Scientist: The target is ribosome-binding factor A from an unclassified Spirochaetota bacterium: MDYRTQKLEELIKEKLSLLLVKGLKDPRLLDSFITILDVKLARDGRSAKVIISVIGSEKEKSDAIRGFESARGFIQMKIGKELRVKYIPHLYFQLDDETEDRVRLVHRLIELERGEE

The starting binder is a nanobody: QVQLVESGGGSVQPGGSLRLSCVVSGYTSSIVKKGWFRQVPGKGLEWVSGINAVGTATYYADSVKGRFTISQDNAKNTVYLQMNSLKPEDTAMYYCAAQRWDPSSGTNVNYWGKGTQVTVSS

In silico complex, binder last:
Amino acid sequence: MDYRTQKLEELIKEKLSLLLVKGLKDPRLLDSFITILDVKLARDGRSAKVIISVIGSEKEKSDAIRGFESARGFIQMKIGKELRVKYIPHLYFQLDDETEDRVRLVHRLIELERGEE
Amino acid sequence: QVQLVESGGGSVQPGGSLRLSCVVSGYTSSIVKKGWFRQVPGKGLEWVSGINAVGTATYYADSVKGRFTISQDNAKNTVYLQMNSLKPEDTAMYYCAAQRWDPSSGTNVNYWGKGTQVTVSS
């Protein structure tokens, strides 16, 4: 990947993460812990895959994806304005395939913090 | 670093009440939300409730709406979960969690307490 692509991916990730904190109103995006794990820009720069982690049950995960999809147009407009790019890529929101493994990892980290190892 | 310490767990009969507390310390100025999660042994984590940093917005899982209330006292850096009308299915380890904006990584980072046990049984 070239330097420009990596910088744009990092900026989209940062701005989207901030937008989750401050700018989105959909309760499905506000009521659980959501983290933007990665942004992968397509080679032509016209689309980007946004990998998200949602901590919770299958309901919170499904709700988060539906919330992102419902807000896609607003998100793309806000990101485009903040990055001042000529063409904002179309965002595809996807759960981390390792979300169940991440829940198990969080459990393991809690155990380690307790000194139970 | 952000540290969270829960207290207030215990045993109670169905229909009873408990109030959980979570004291938050460390680098708290960049915390963007706090919340409660729970886990029944052998099951995954379940989100229970959340509150934004200033305390003006609160959120609840459907399973606890109307029974549980999240609140905070910013002067004491403490978040609370008032649990009323408790049911046997509320039995779980309850974890306090905080989400912090980390400018060095450009993303949110989650911090967890060690948990406090809640047991609802006759």
């Amino acid at each position: 990947m070239d330097y420009r692509t990596q910088k744009l991916e990092e900026l989209i990730k940062e701005k989207l993460s901030l937008l989750l904190v401050k700018g989105l109103k959909d309760p499905r995006l506000l009521d659980s812990f959501i983290t933007i794990l990665d942004v992968k820009l397509a080679r032509d720069g016209r689309s980007a895959k946004v990998i998200i982690s949602v901590i919770g049950s299958e309901k919170e995960k499904s709700d988060a994806i539906r919330g992102f999809e419902s807000a896609r147009g607003f998100i793309q407009m806000k990101i485009g304005k903040e990055l001042r790019v000529k063409y904002i890529p179309h965002l595809y929101f996807q759960l981390d395939d390792e979300t169940e493994d991440r829940v198990r990892l969080v459990h393991r980290l809690i155990e380690l913090e307790r000194g139970e190892e | 670093q952000v540290q969270l310490v829960e207290s207030g767990g215990g045993s109670v009969q169905p229909g009873g009440s408990l109030r959980l507390s979570c004291v938050v310390s460390g680098y708290t100025s960049s915390i963007v939300k706090k919340g409660w999660f729970r886990q029944v042994p052998g099951k995954g984590l379940e989100w229970v409730s959340g509150i934004n940093a200033v305390g003006t917005a609160t959120y609840y899982a459907d399973s606890v709406k109307g029974r549980f209330t999240i609140s905070q006292d910013n002067a004491k850096n403490t978040v609370y979960l008032q649990m009323n009308s408790l049911k046997p299915e509320d039995t779980a380890m309850y974890y306090c969690a905080a989400q912090r904006w980390d400018p060095s990584s450009g993303t949110n980072v989650n911090y967890w307490g060690k948990g406090t046990q809640v047991t609802v049984s006759s």

Numbering is sequential along each chain, with no antibody scheme. Where do they meet?

Colleague: Around target Phe33, a strand residue contacted by binder Lys33, Phe37, Ala97, Gln99 and Asn110. Binder Val32 and Trp101 rest on the target helix bearing Ser17 and Val21. All structures and binding effects here are computed, not measured.

Scientist: With that design as the reference, what do Q99F and N110I do in CDR3?

Colleague: Both original residues touch target Phe33, and Gln99 also hydrogen-bonds to the target's Ile34 backbone. The variant comes out far behind in the prediction, with no reliable binding arrangement. Phenylalanine cannot make that side-chain bond, which may contribute.

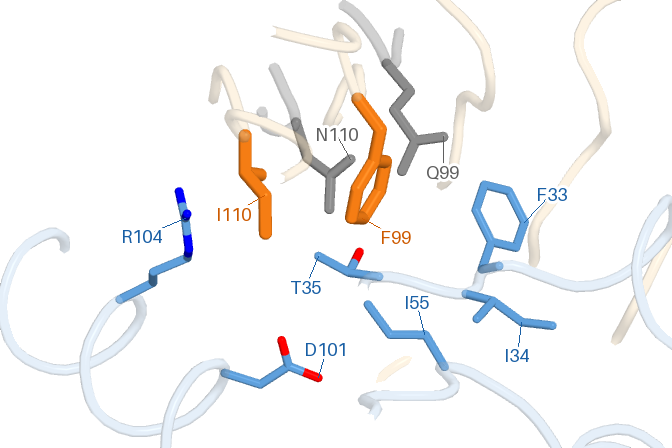
Q99F and N110I near target Phe33, Ile34 and Ile55, with old side chains gray, new ones orange and target residues blue. These views use one predicted model apiece and draw its polar contacts as dashes; the description keeps to bonds found in a majority of the models.

Scientist: What about Y59L with W101F?

Colleague: Tyr59 in CDR2 lies against target Leu30 and Asp31, while Trp101 in CDR3 covers target Glu14, Ser17 and Leu18. The predicted loss is large, and the binder's placement becomes uncertain. The replacements may fit these patches less well, but their effects cannot be separated.

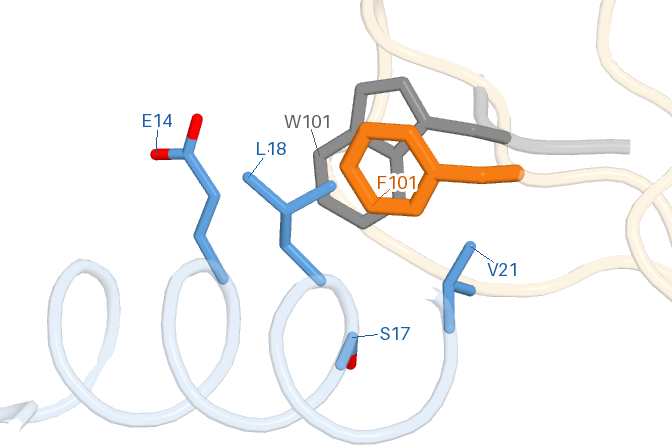
W101F beside target Glu14, Ser17, Leu18 and Val21.

Scientist: And K33G with Y59N?

Colleague: Lys33 in CDR1 touches target Phe33 and hydrogen-bonds to the target backbone at Leu30 and Ser32, beside binder Tyr59's patch. This pair is computed to be strongly unfavorable, without a dependable complex. Glycine removes both the amine and its hydrocarbon stem, a plausible cost.

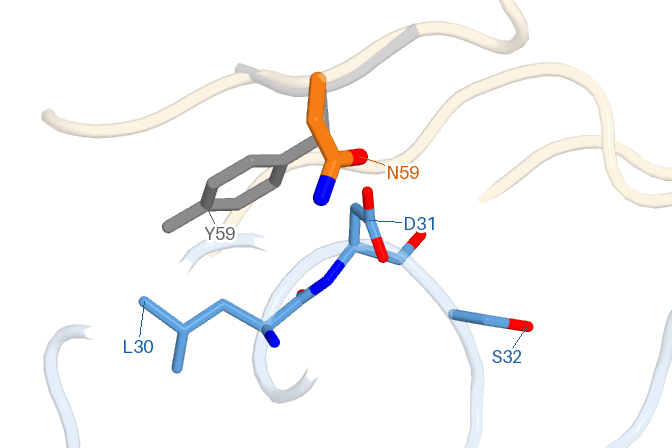
Y59N, laid onto the earlier design's pose, near target Leu30, Asp31 and Ser32.

Scientist: How do V32L and N108K fare?

Colleague: Val32 in CDR1 contacts target Val21, and Asn108 in CDR3 grazes target Ser17, Val21, Ile34 and Thr35. The variant falls far behind in the prediction. No trustworthy geometry emerges, so crowding by the longer side chains is only a guess.

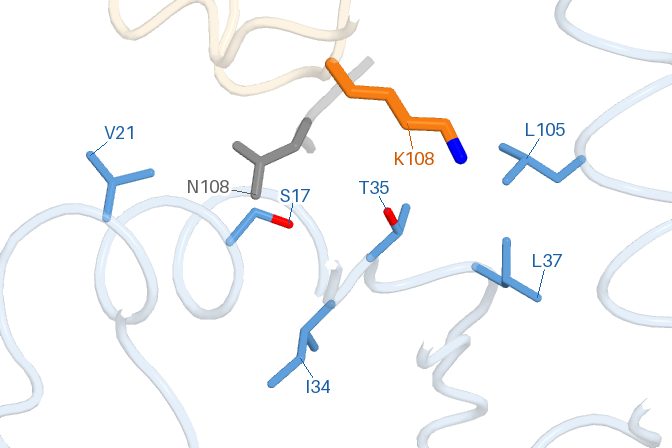
N108K among target Ser17, Val21, Ile34 and Thr35.

Scientist: Suppose that asparagine changes through N108P, alongside K34L?

Colleague: Binder Lys34 only brushes target Phe33. The result is a large predicted loss, with no settled pose. Proline restricts the backbone and removes its amide hydrogen, which could disturb CDR3.

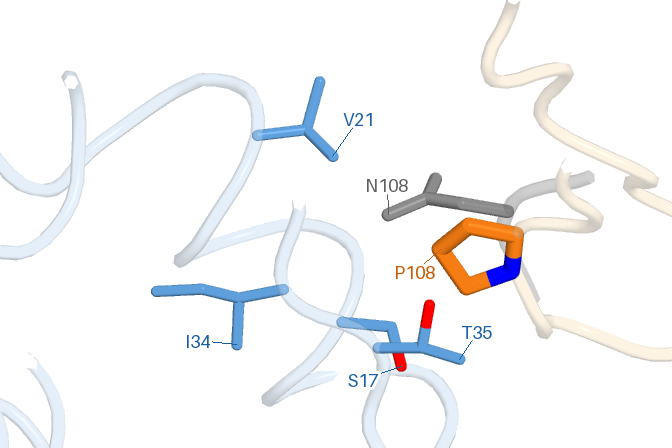
N108P with target Ser17, Val21, Ile34 and Thr35.

Scientist: And N108S with G35T?

Colleague: Binder Gly35 has just a glancing contact with target Phe33, as light as those of binder Asn108. The pair is computed to be highly unfavorable and cannot be placed reliably. Those sparse contacts don't explain it.

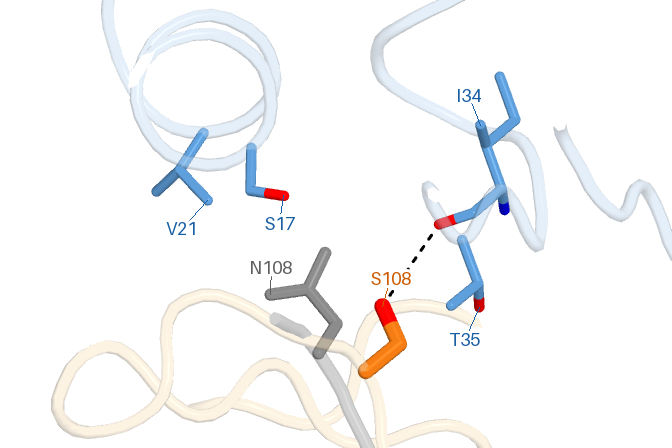
N108S near target Ser17, Val21, Ile34 and Thr35.

Scientist: What happens with G55F and S104R?

Colleague: Neither Gly55 in CDR2 nor Ser104 in CDR3 has a consistent target contact. This variant comes out ahead in the prediction and becomes the reference. Phe55 rests on target Lys25 and Leu30, and binder Lys33 gains a hydrogen bond to the target's Leu29 backbone. Arg104 finds no lasting partner, so the added ring seems the likelier cause, though it is not isolated.

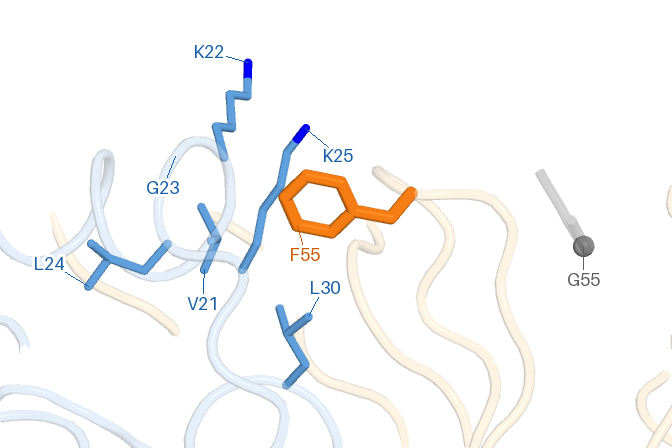
G55F, with the old binder laid onto the new pose, near target Lys22, Lys25 and Leu30.

Scientist: What about V32T, W101Y and D102S together?

Colleague: Val32 touches target Val21, Trp101 touches target Ser17 and Leu18, and Asp102 has no regular partner. The predicted gain is large, making this the reference. Thr32 and Tyr101 keep those contacts, while Ser102 hydrogen-bonds to target Glu116.

Hydrogen bonds also appear from binder Asn52 to the target's Leu30 backbone, binder Thr107 to target Ser17, and binder Asn108 to that serine's backbone. Binder Trp47 and Asn108 give up bonds to the target backbone at Asp31 and Ile34, respectively, and binder Phe55 leaves target Lys25. Removing a negative charge near a glutamate may help, as may a smaller ring that lets CDR3 resettle, but the credit belongs to the set.

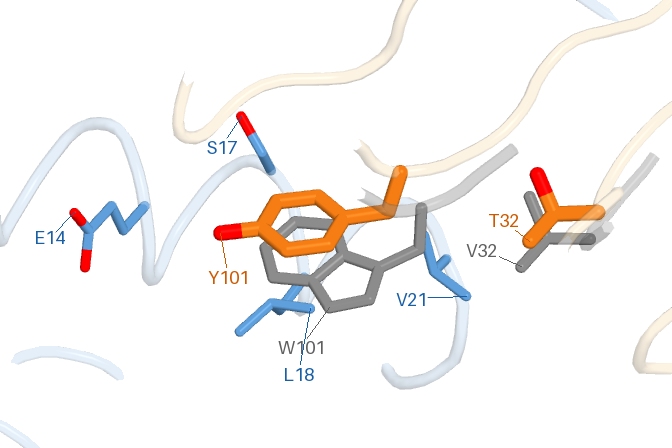
W101Y and V32T beside target Glu14, Ser17, Leu18 and Val21.

Scientist: How do R100F and N108L compare with that?

Colleague: Arg100 forms a salt bridge with target Glu116. Asn108 bonds to the target's Ser17 backbone and, through its own backbone, to target Thr35. The variant is computed to be unfavorable. The binder shifts, Phe100 has no stable contact, Leu108 meets target Leu20, and binder Thr107 loses its bond to target Ser17. New contacts apparently fail to repay the lost polar links.

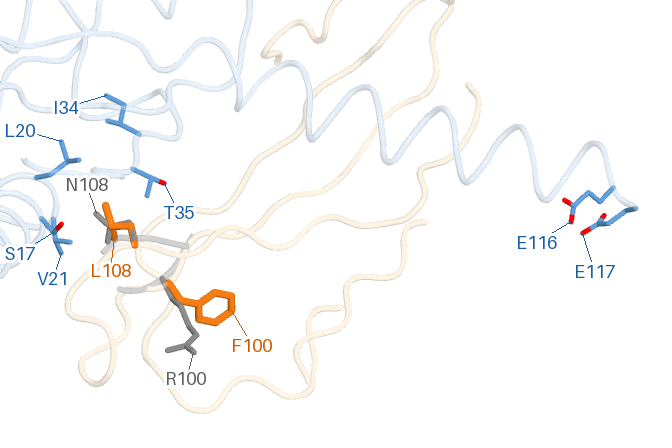
N108L and R100F with target Ser17, Leu20, Thr35 and Glu116.

Scientist: And Y27R with Y101I?

Colleague: Tyr27 in CDR1 leans on target Glu117, and Tyr101 on target Ser17 and Leu18. A large predicted loss follows. The pose moves, Arg27 disengages and Ile101 touches target Val21, while binder Asn52 and Thr107 lose their hydrogen bonds. The rings may help align those neighboring contacts.

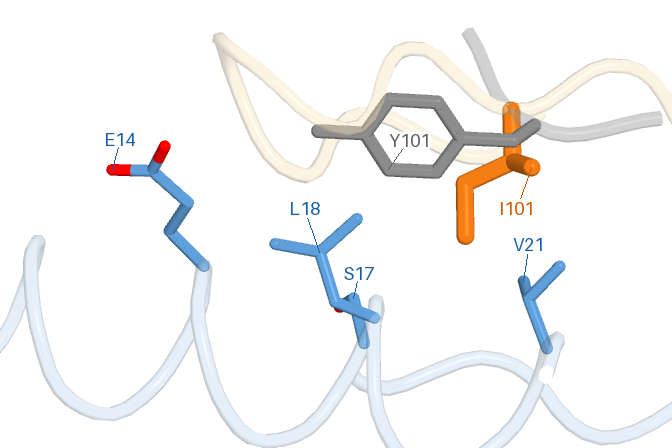
Y101I near target Ser17, Leu18 and Val21.

Scientist: What if N108L is paired with Q99E?

Colleague: Gln99 bonds to the target's Ile34 backbone, and Asn108 links target Ser17 and Thr35. In the prediction this comes out far behind. Glu99 retains only its packing against target Phe33, Leu108 touches target Val21, and binder Asn52 and Thr107 each lose a bond. Neither new side chain normally donates a hydrogen bond, which probably weakens the network.

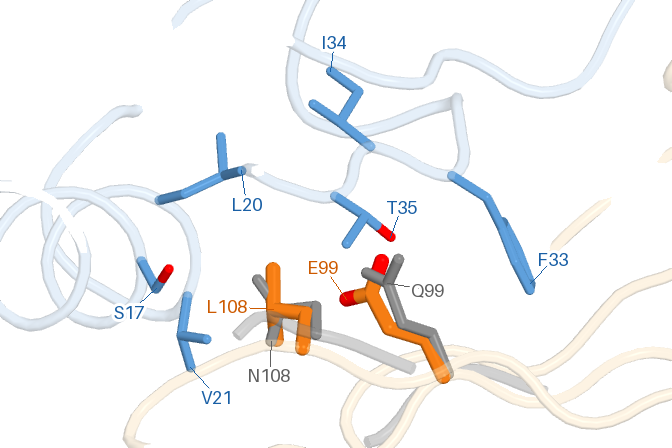
N108L and Q99E among target Ser17, Val21, Phe33, Ile34 and Thr35.

Scientist: What do K33W, G106R and T107F do?

Colleague: Lys33 bonds to the target backbone at Leu29 and Ser32, Gly106 skims target Lys13, Glu14 and Ser17, and Thr107 bonds to target Ser17 and the Ile36 backbone. The set is computed to be very unfavorable, leaving no credible pose. Swapping two polar anchors for bulky rings is a likely reason.

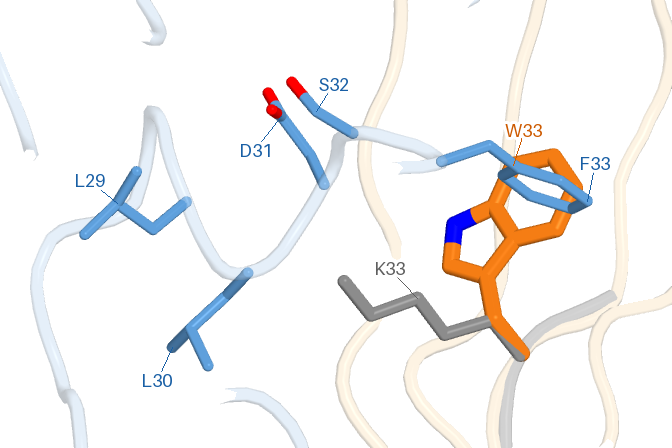
K33W, laid onto the earlier design's pose, beside target Leu29, Ser32 and Phe33.

Scientist: And Y27K, T107W and N110T?

Colleague: Tyr27 contacts target Glu117, Thr107 bridges target Ser17 and Ile36, and Asn110 now only grazes target Phe33, Thr35, Ile55 and Leu109. The predicted loss is large. Lys27 makes faint contact, Trp107 lies against target Lys13, and Thr110 against target Phe33 and Ile55. The threonine bridge disappears, as does binder Asn108's bond to target Ser17, probably outweighing the extra packing.

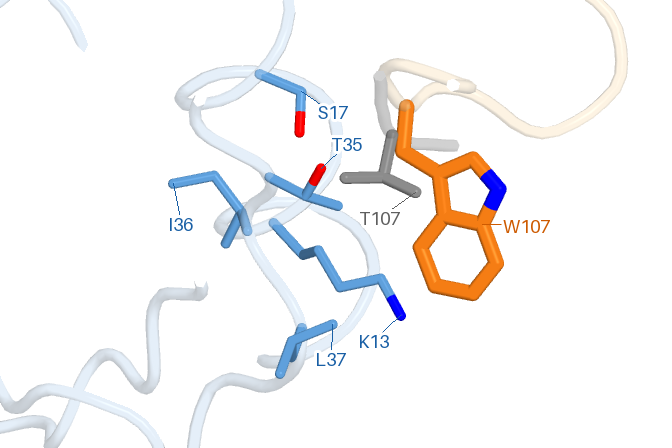
T107W near target Lys13, Ser17 and Ile36.

Scientist: How about S102R with Y111L?

Colleague: Ser102 bonds to target Glu116, while Tyr111 has no persistent contact. The variant lands far behind in the prediction. Leu111 reaches target Glu113, but Arg102 finds no partner and binder Thr107 loses its bonds. A nearby glutamate doesn't guarantee a salt bridge, and arginine may be too long here.

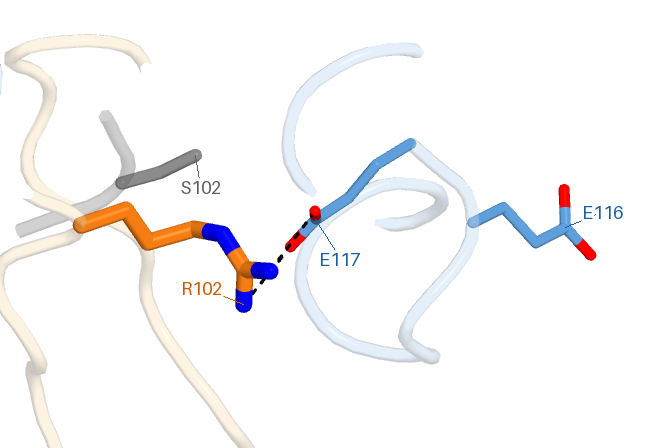
S102R beside target Glu116 and Glu117.

Scientist: What of N52R, Y101F and N110W?

Colleague: Asn52 bonds to the target's Leu30 backbone, Tyr101 covers target Ser17 and Leu18, and Asn110 sits lightly by target Phe33. Together they are computed to be strongly unfavorable, with the complex left unresolved. The two enlargements could crowd the interface, so the missing tyrosine hydroxyl cannot be singled out.

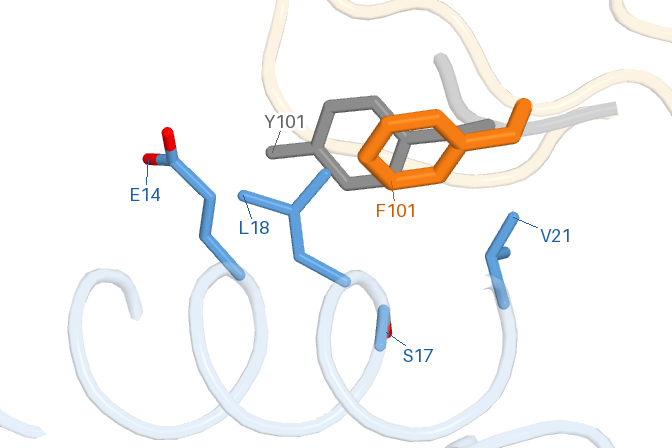
Y101F with target Glu14, Ser17, Leu18 and Val21.

Scientist: And K34F with V54T?

Colleague: Lys34 brushes target Phe33, and Val54 in CDR2 contacts target Lys22. The prediction is about level, so the reference stays. Phe34 remains marginal, while Thr54 keeps its contact and adds a hydrogen bond to the target's Val21 backbone. Binder Tyr59 loses target Leu30, perhaps offsetting that.

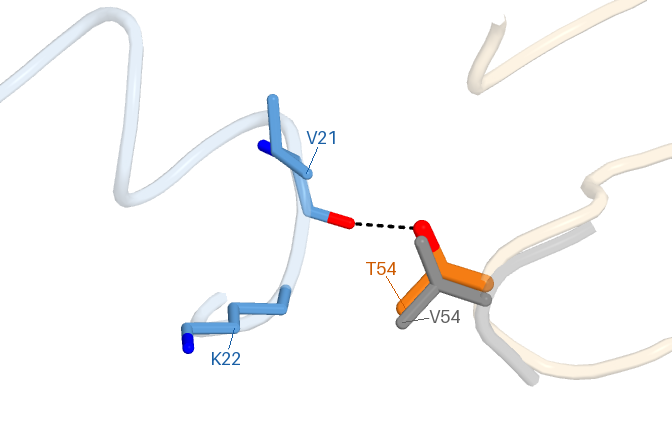
V54T beside target Val21 and Lys22.

Scientist: What happens with A97W, N108Y and Y111H?

Colleague: Ala97 sits against target Phe33, Asn108 links target Ser17 and Thr35, and Tyr111 has no steady partner. This brings a large predicted loss and no convincing placement. There may be too little room for rings at binder positions 97 and 108.

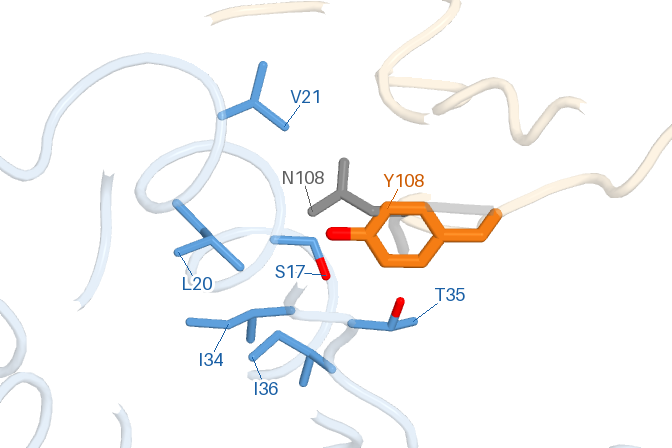
N108Y among target Ser17, Leu20, Val21 and Thr35.

Scientist: How does Q99E fare with S105L?

Colleague: Gln99 engages target Phe33 and Ile34, and Ser105's backbone bonds to target Lys13. The variant comes out behind in the prediction. Those contacts all survive, Leu105 adds packing against target Leu112, and binder Asn110 bonds to target Thr35, so the contacts don't explain it. Partly burying a charge beside target Phe33 might penalize both Q99E variants.

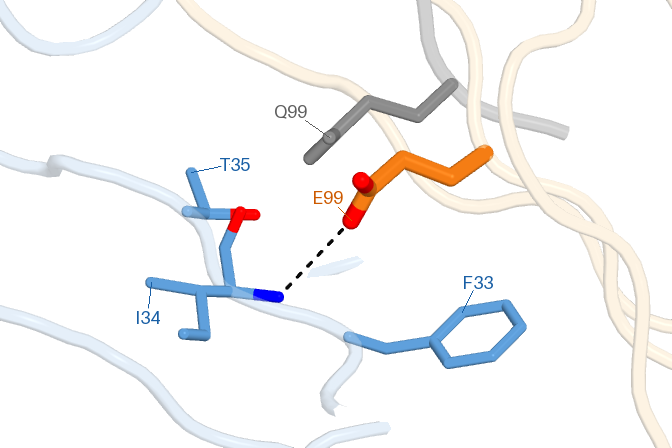
Q99E near target Phe33, Ile34 and Thr35.

Scientist: And T32A, F55M and G106R?

Colleague: Thr32 touches target Val21, Phe55 rests on target Lys22 and Leu30, and Gly106 skims the helix around target Glu14. Predicted binding is essentially unchanged, and the reference stays. Ala32 loosens and Met55 disengages, while Arg106 contacts target Glu10 and forms a salt bridge with target Glu14. Binder Arg104 also bonds to the target's Gly115 backbone. Gains and losses may cancel.

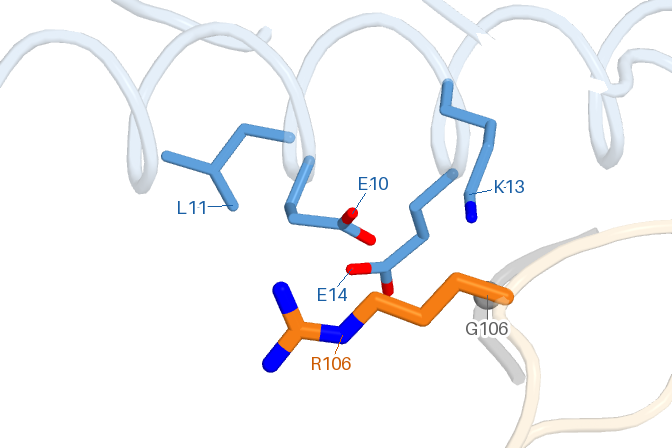
G106R beside target Glu10, Lys13 and Glu14.

Scientist: Which design is best overall?

Colleague: The one carrying V32T, G55F, W101Y, D102S and S104R, which comes out far ahead of the start in the prediction, with a confidently modelled interface: QVQLVESGGGSVQPGGSLRLSCVVSGYTSSITKKGWFRQVPGKGLEWVSGINAVFTATYYADSVKGRFTISQDNAKNTVYLQMNSLKPEDTAMYYCAAQRYSPRSGTNVNYWGKGTQVTVSS

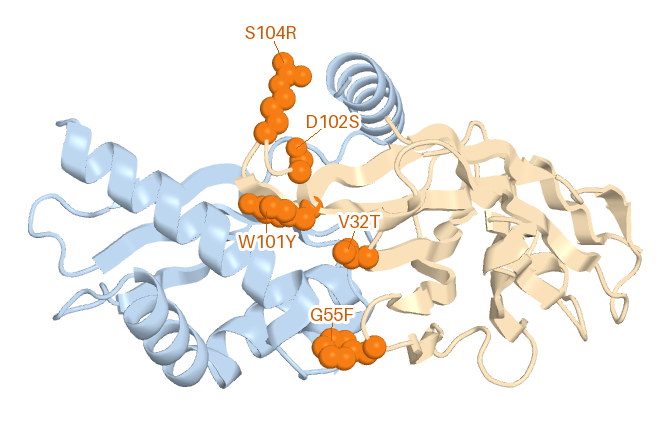
The whole final complex, with the target pale blue, the binder pale orange and side chains that differ from the start as orange spheres.

Scientist: So what does this target want from a binder?

Colleague: Since the edits come in groups, preferences at single positions are inferences. The predictions favor enclosing target Phe33 with binder Lys33, Phe37, a small Ala97 and a neutral Gln99, with the lysine and glutamine also bonding to the target backbone. They favor aromatic rings at binder positions 55 and 59 around target Leu30, at 101 against target Ser17 and Leu18, and at 27 by target Glu117.

They also favor compact hydrogen-bonding residues: binder Asn52 at the target's Leu30 backbone, binder Thr107 and Asn108 between helix and strand, and binder Ser102 joining Arg100 at target Glu116. Binder positions 32, 54, 55 and 106 show some latitude in combination. The predictions argue against a negative charge at binder position 99, bulky rings at 97 or 110, and trading the polar anchors for hydrophobic bulk, even where it adds packing.